# A helical minibinder against NapF, one step at a time

The target was the ferredoxin-type protein NapF from Alphaproteobacteria. All structures and binding effects described here were computed, and none was measured.

Target sequence: MTTQHSRRNFLRGQLSRPEAPLMRPPGAQARFSQLCTGCGDCLRACPEAILIRQPDAPEPALPLVDFSQGACTFCGACAEACETGALRPEAVPDWPWTATITDTCLSLVGISCRACEDACEPRAIRFRLMTGGRAAPTLDPAQCTGCGECAITCPAGAVSFEQRESLTEAVR

Starting design: QKKLRRKVRKASSPKKTIKIALKYLKDDKKMRKKFKKLVKEVLKKLKEMKSPRYRNIYVKYQAHRFLRQ

The two are predicted to dock like this:
């Protein structure tokens, strides 16, 4: 995966590849990596304990959301604990992430599964019947809150997250 | 409080979020009155918002902040 990605960028003529946005905690400002000191207050404040330090990053390793441990309640405790302005409480509702269901979904390879639809309270996920008795998931980004419940319940790890196009710059 | 946070998170609409919070405050007249004032302000702001996603997140955030005090 990583080697394949690097090889593609090399073949494309190599100026700089765009940096992928990182899933910083709710309330994150566009210049998060410049504002955050890595103090860890947001990790300690999260009642759901879903914030981790970015793996394989140079010190200080800055916080990321990890939905493998739980979902976000949008409570804002992380941003209220932040003293540098890297997270702002008033920006918590501007959470820019939505779920994407990838091609490793069990239903797409003929194994019956609706777990993500069942977990999605906004009803942003539905399944459409396909030929051969399989069903394909669809996700409506206008309804998806980006809470991460679908990622927790997916047995195949087939949920990833994309940052919505917005007026703000990508959070790093 | 963990049970309440989970119910608020799982509410599919701003109206459901408000109902859940009011139910948990039914025996506390002072906090219920304060919450109803917050709801008026939230609903006023929601008239200015077009995104169902943003509205849902905004109400959840405001309800959690209120219930945390």
């Amino acid at each position: 995966m990583t080697t394949q990605h690097s090889r593609r960028n090399f073949l494309r003529g190599q100026l700089s590849r765009p940096e992928a946005p990182l899933m910083r905690p709710p309330g994150a400002q566009a210049r998060f990596s410049q504002l955050c000191t890595g103090c860890g207050d947001c990790l300690r404040a999260c009642p759901e304990a879903i914030l981790i330090r970015q793996p394989d990053a140079p010190e200080p390793a800055l916080p990321l959301v990890d939905f493998s441990q739980g979902a976000c309640t949008f409570c804002g405790a992380c941003a209220e604990a932040c003293e540098t302005g890297a997270l702002r409480p008033e920006a918590v509702p501007d959470w820019p992430w939505t779920a994407t269901i990838t091609d490793t979904c069990l239903s797409l390879v003929g194994i019956s599964c609706r777990a993500c639809e069942d977990a999605c309270e906004p009803r942003a996920i539905r399944f459409r019947l396909m030929t051969g008795g399989r069903a394909a998931p669809t996700l409506d980004p206008a309804q998806c809150t980006g809470c991460g419940e679908c990622a927790i319940t997916c047995p195949a790890g087939a949920v990833s997250f994309e940052q919505r196009e917005s007026l703000t710059e990508a959070v790093r | 409080q963990k049970k309440l946070r989970r119910k608020v998170r799982k509410a599919s609409s701003p109206k459901k979020t408000i109902k859940i919070a009011l139910k948990y405050l039914k025996d506390d007249k002072k906090m219920r009155k304060k919450f109803k004032k917050l709801v008026k302000e939230v609903l006023k702001k929601l008239k200015e918002m077009k995104s169902p996603r943003y509205r849902n997140i905004y109400v959840k955030y405001q309800a959690h902040r209120f219930l945390r005090q």

The starting design, a 69-residue minibinder rich in lysine and arginine, met NapF mainly through its first and fourth helices. On helix 1, R5 formed a salt bridge with target E48, R9 paired with E48 and E149, and K10 lay against E121.

Helix 4 ran across a patch made largely of loops. At one end, binder R53 hydrogen-bonded to the backbone of target W95, W97, C144 and T145. In the middle, Y54, I57, Y58 and Y61 gathered around target P93. At the far end, H64 reached the backbone of target T73, while R65 and R68 paired with E80. Each step was compared with the working design, meaning the best one up to that point.

## Step 1: R5A + R53G

R5A + R53G was predicted to impair binding. The variant could not be placed reliably on the target, so any explanation rests on the old contacts. Alanine could not replace the salt bridge from R5 to target E48, and glycine had no side chain to offer the backbone groups that had held R53. Glycine also tends to loosen a helix. Either mutation could have been responsible, and neither was kept.

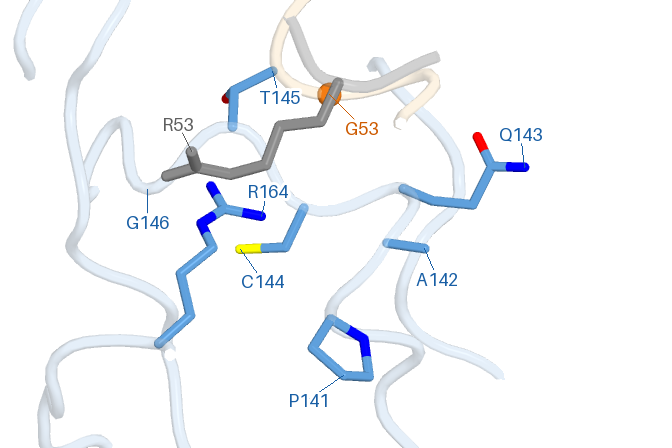
R53G near target A142, C144, T145 and R164, with the old side chain in gray, the new one in orange and target residues in blue. Each close-up shows one of several predicted models, with close polar atoms joined by dashes; the text follows the consensus of the predictions, so the two can differ.

## Step 2: N56E + Y61D

With N56E + Y61D, the design was expected to be a much weaker binder. No trustworthy pose emerged. N56 had rested against target T145, while Y61 had covered C75, G76, P89, V92 and P93 and hydrogen-bonded to the P89 backbone. A short, charged aspartate probably suited that largely nonpolar surface poorly, although the glutamate may have contributed. The starting design stayed in place.

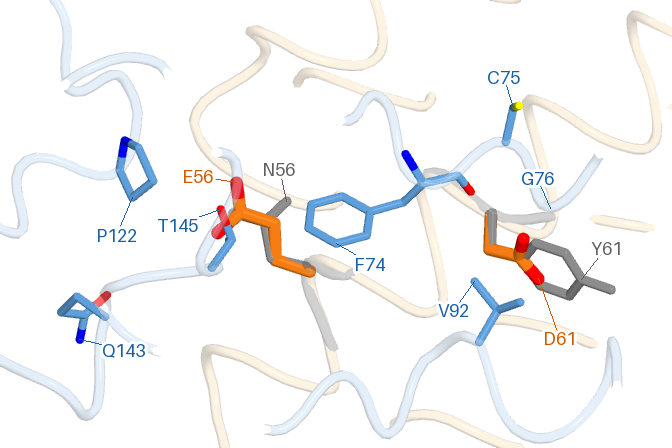
Y61D and N56E laid onto the earlier design's pose, near target F74, C75, G76, V92 and T145.

## Step 3: H64Q + R65K

H64Q + R65K was predicted to improve binding. Q64 preserved the histidine's hydrogen bond to the backbone of target T73 and its contact with C75, and added a hydrogen bond to the T73 side chain. K65 only grazed target E80, where the arginine had formed a salt bridge. The flexible glutamine amide may have fitted the threonine well enough to outweigh that loss, but the mutations were not tested separately. Both entered the working design.

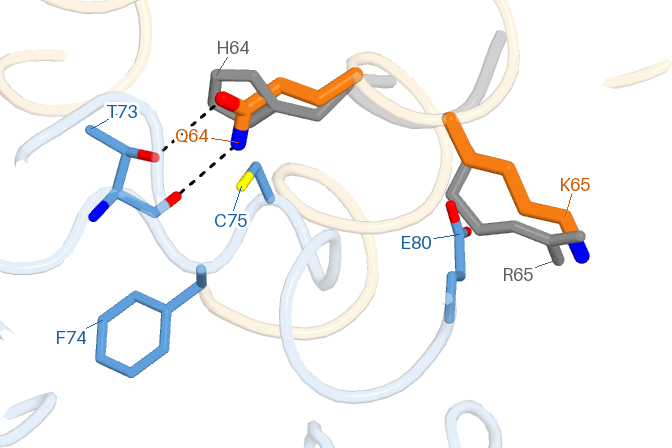
H64Q and R65K beside target T73, F74, C75 and E80.

## Step 4: V59A

The single mutation V59A gave what was expected to be a stronger binder. Neither residue at this helix 4 position touched NapF consistently, so the contacts did not explain the gain. Alanine favors helices more than valine does and may have steadied this one. The mutation was carried forward.

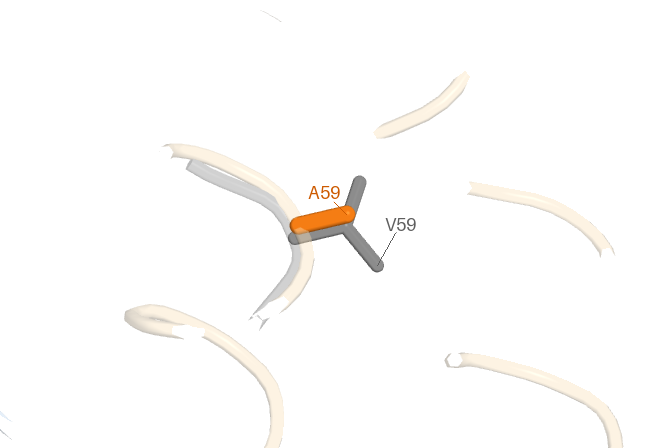
V59A, with no target residue close enough to be drawn.

## Step 5: P52R + I57L

P52R + I57L was predicted to impair binding severely. At the start of helix 4, arginine touched target Q143 as proline had. In the working design I57 lay against target F74, P93, W95 and T145, and leucine kept all of these except W95. Binder R53 also lost its backbone hydrogen bond to A142 and its packing against T145. Y61 and R68 gained contacts, but the pattern suggested a poorer fit around R53. The pair was dropped.

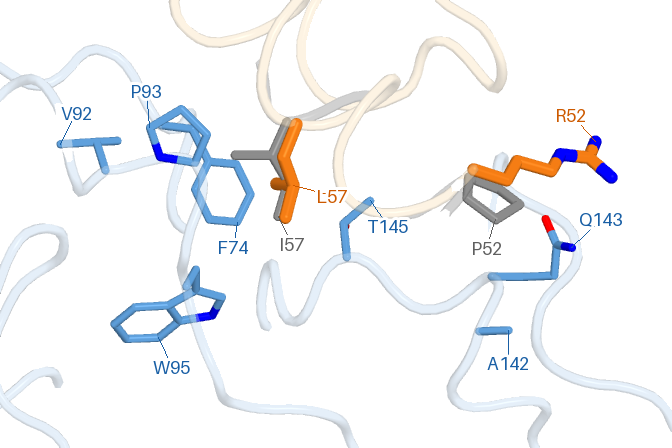
I57L and P52R with target F74, P93, W95, Q143 and T145.

## Step 6: K10R + I57L

Combining K10R with I57L produced a design expected to be a far weaker binder. R10 gained a salt bridge to target E121 and a hydrogen bond to the A119 backbone. L57 again missed W95, and binder P52, R53 and N56 each lost a contact. Because the losses clustered on helix 4, the leucine was the likelier cause. Neither mutation was retained here.

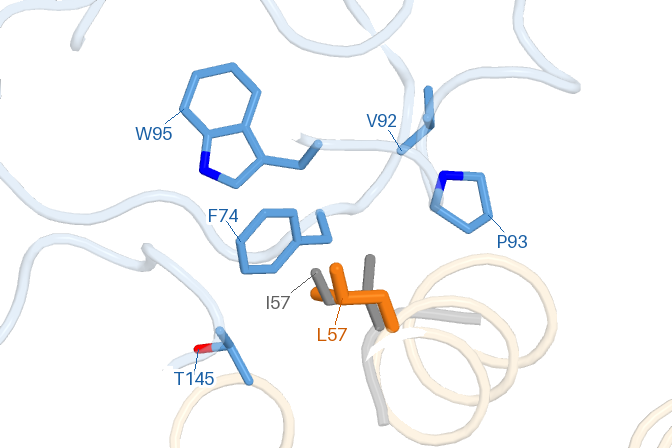
I57L among target F74, V92, P93, W95 and T145.

## Step 7: R32S + P52R

For R32S + P52R, the prediction was sharply impaired binding. Position 32, on helix 3, had no lasting contact with NapF before or after. R52 stayed against target Q143 and added a salt bridge to D140. Its neighbor R53 shifted toward T98 and C144 and lost its hold on T145, while Q64 lost its bond to the T73 backbone. The new charge pair apparently could not make up for the other changes, and the working design stood.

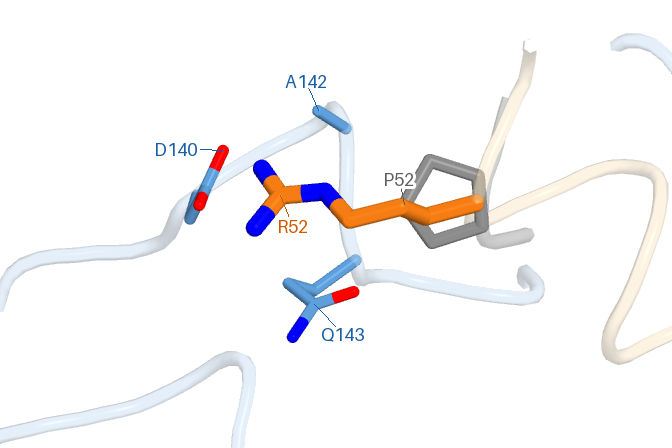
P52R near target D140, A142 and Q143.

## Step 8: K10R + V42I

K10R + V42I yielded a design expected to be a stronger binder. Lysine had simply lain against target E121, whereas arginine formed salt bridges with both E121 and E149. Binder R9 regained its bridge to E48, although R53 lost its packing against T145. Position 42, on helix 3, stayed clear of the target.

The broad guanidinium group plausibly suited these neighboring carboxylates, though an effect of I42 within the binder could not be excluded. The result also strengthened the suspicion against I57L in step 6. Both mutations joined the working design.

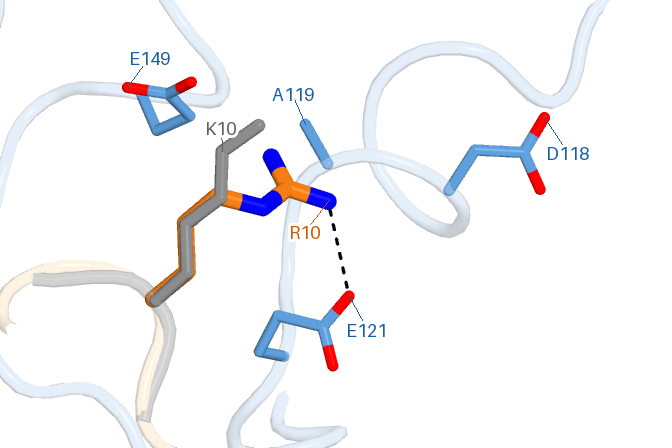
K10R facing target D118, A119, E121 and E149.

## Step 9: P52R + I57L

On this updated background, P52R + I57L was predicted to impair binding heavily. As in step 5, R52 touched target Q143 and L57 failed to reach W95. Helix 1 gained contacts with T73 and C147 but lost the salt bridges from R9 to E48 and from R10 to E149. Leucine and isoleucine are the same size, so the repeated loss of W95 pointed to a difference in branching. The variant was set aside.

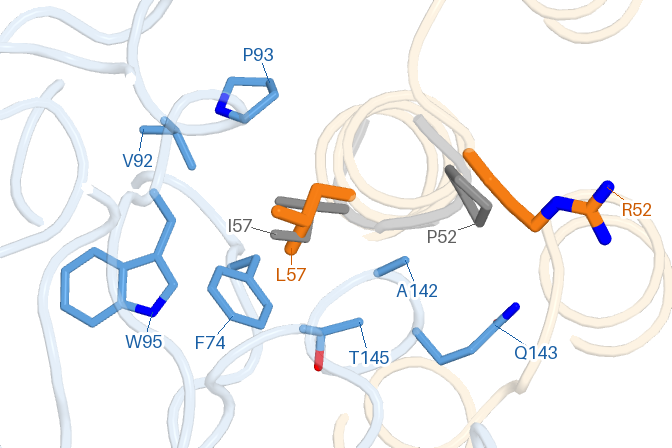
I57L and P52R alongside target F74, P93, W95, Q143 and T145.

## Step 10: L4V + Y58F

The L4V + Y58F variant was expected to be a much weaker binder. Position 4 made no regular contact with NapF, and F58 rested on target P93 just as tyrosine had. The losses lay elsewhere: R9 left C72, R10 lost E149, and binder K50 lost a backbone hydrogen bond to target R172. Contacts at the mutated sites did not account for the result, and both mutations were discarded.

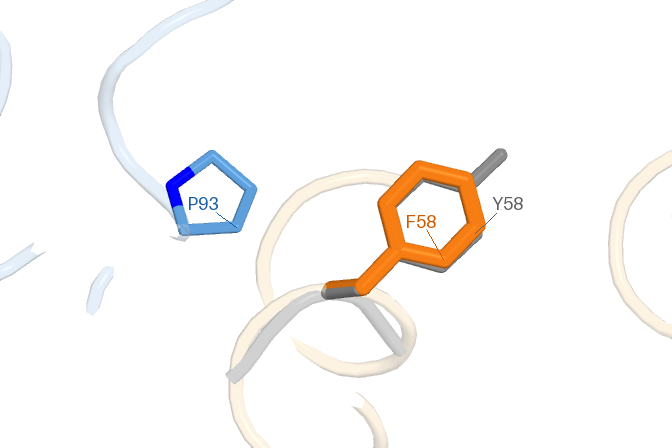
Y58F next to target P93.

## Step 11: R32S + Y58F

Pairing R32S with Y58F was predicted to impair binding greatly. S32 stayed off the target and F58 kept P93, yet binder K50 and S51 both lost their backbone bonds to target R172, and R9 lost E48. Two poor results with Y58F hinted that the tyrosine hydroxyl mattered, although no hydrogen bond from it to NapF was seen. R32S had also appeared in a poor variant, so the cause remained open. Neither was kept.

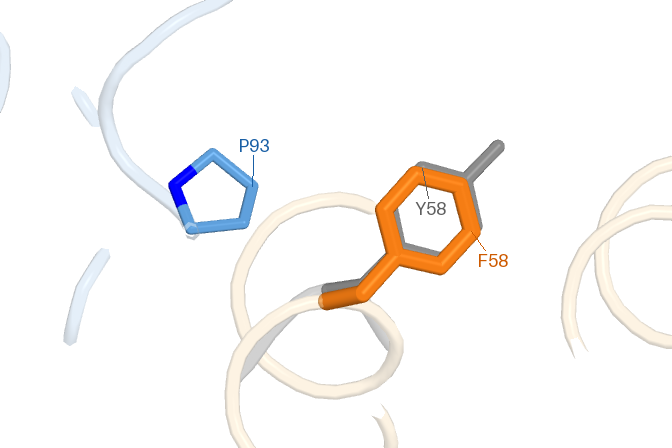
Y58F and target P93.

## Step 12: K50S + I57L

A far weaker binder was expected from K50S + I57L. In the loop before helix 4, S50 lost the backbone hydrogen bond that lysine had made with target R172, and S51 let go of R172 too. Serine has the same backbone groups, so the loop had probably shifted. L57 once more lacked W95. Either defect could have mattered, and the working design was unchanged.

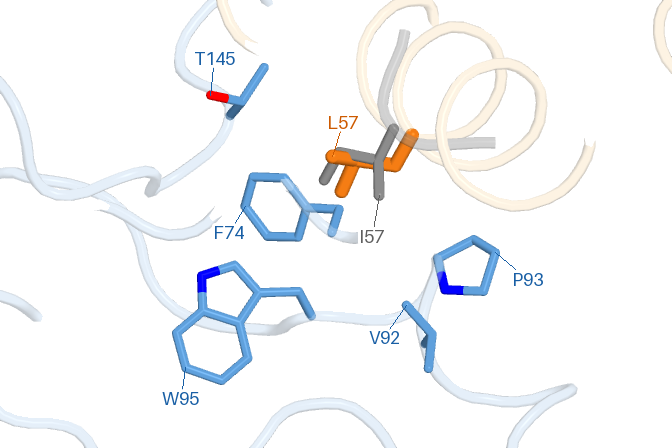
I57L surrounded by target F74, V92, P93, W95 and T145.

## Step 13: R5M

R5M alone was predicted to impair binding severely. In the working design R5 lay against target P47, whereas methionine found no stable contact. One turn along the helix, R9 lost E48, A71 and C72. The arginine may have helped hold helix 1 near the acidic E48 even without a steady salt bridge of its own, a role that neither methionine nor the alanine of step 1 could fill. R5 stayed.

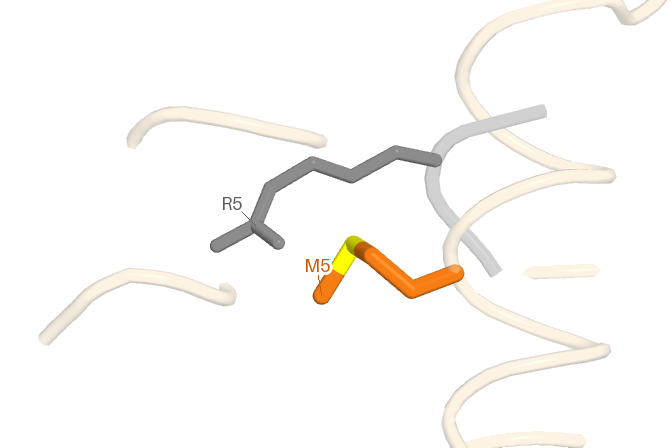
R5M with the old binder laid onto the new pose, and no target residue close enough to be drawn.

## Step 14: P52R

By itself, P52R was expected to make a weaker binder, though the drop was smaller than in its earlier pairings. Proline had sat against target Q143, while arginine only brushed A142 and Q143. Binder K50 and S51 lost their backbone bonds to R172, and R10 lost E149. Proline's rigid ring probably helped set the entry into helix 4, and it was retained.

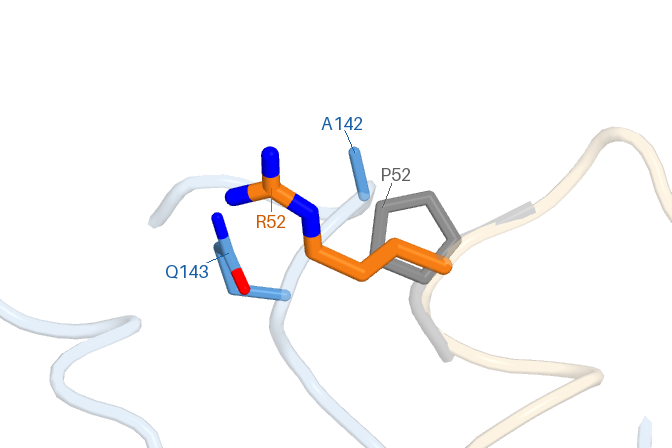
P52R beside target A142 and Q143.

## Step 15: P52R + F66L

P52R + F66L was predicted to impair binding by a wide margin. R52 touched target Q143, and position 66 had no persistent target contact with either side chain. R53 gained packing against C144 and T145, but R5 left P47 and R9 lost E48 and A71. The larger drop than in step 14 suggested that F66L added a cost, perhaps within the binder's fold. The pair was not adopted.

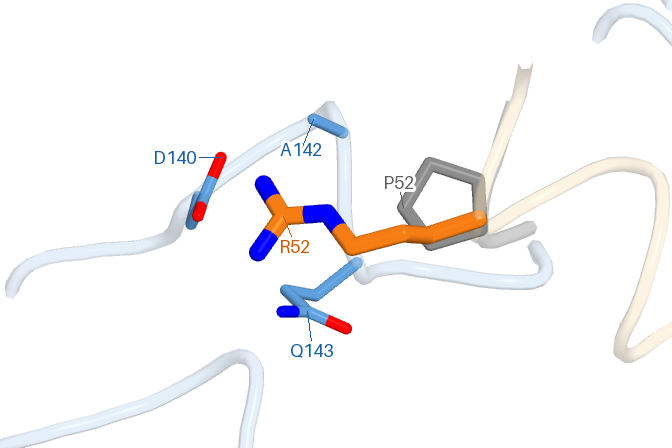
P52R with target D140, A142 and Q143.

## The final design

The best design was that of step 8, carrying K10R + V42I + V59A + H64Q + R65K. It was expected to be a much stronger binder than the start, and its interface was modelled with confidence.

Final design: QKKLRRKVRRASSPKKTIKIALKYLKDDKKMRKKFKKLVKEILKKLKEMKSPRYRNIYAKYQAQKFLRQ

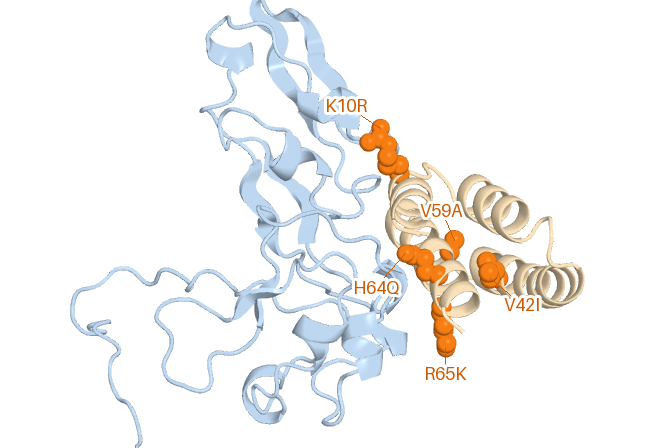
The final complex, with the target in pale blue, the binder in pale orange and the side chains that differ from the start as orange spheres.

## What NapF wants from a binder

On helix 1, the predictions favored arginines at positions 5, 9 and 10, beside the acidic patch of target E48, E121 and E149. On helix 4, they favored keeping proline at 52 and an arginine at 53 that could reach the backbone of target W95, W97, C144 and T145. The best model held I57 against target F74, P93 and W95, with tyrosines at 54, 58 and 61 covering the surface from P89 to D94. Q64 supplied hydrogen bonds to target T73 and R68 paired with E80, while alanine was preferred to valine at the noncontacting position 59.

The clearest mutations to avoid were R5M and P52R, each predicted to impair binding alone. I57L, Y58F, R32S, K50S, R53G and acidic residues at 56 and 61 appeared only in unfavorable combinations, so the case against each was less direct. Overall, the predictions favored preserving the close fit of helix 4 and its preceding loop, since neither a similar side chain nor an extra salt bridge guaranteed a better design.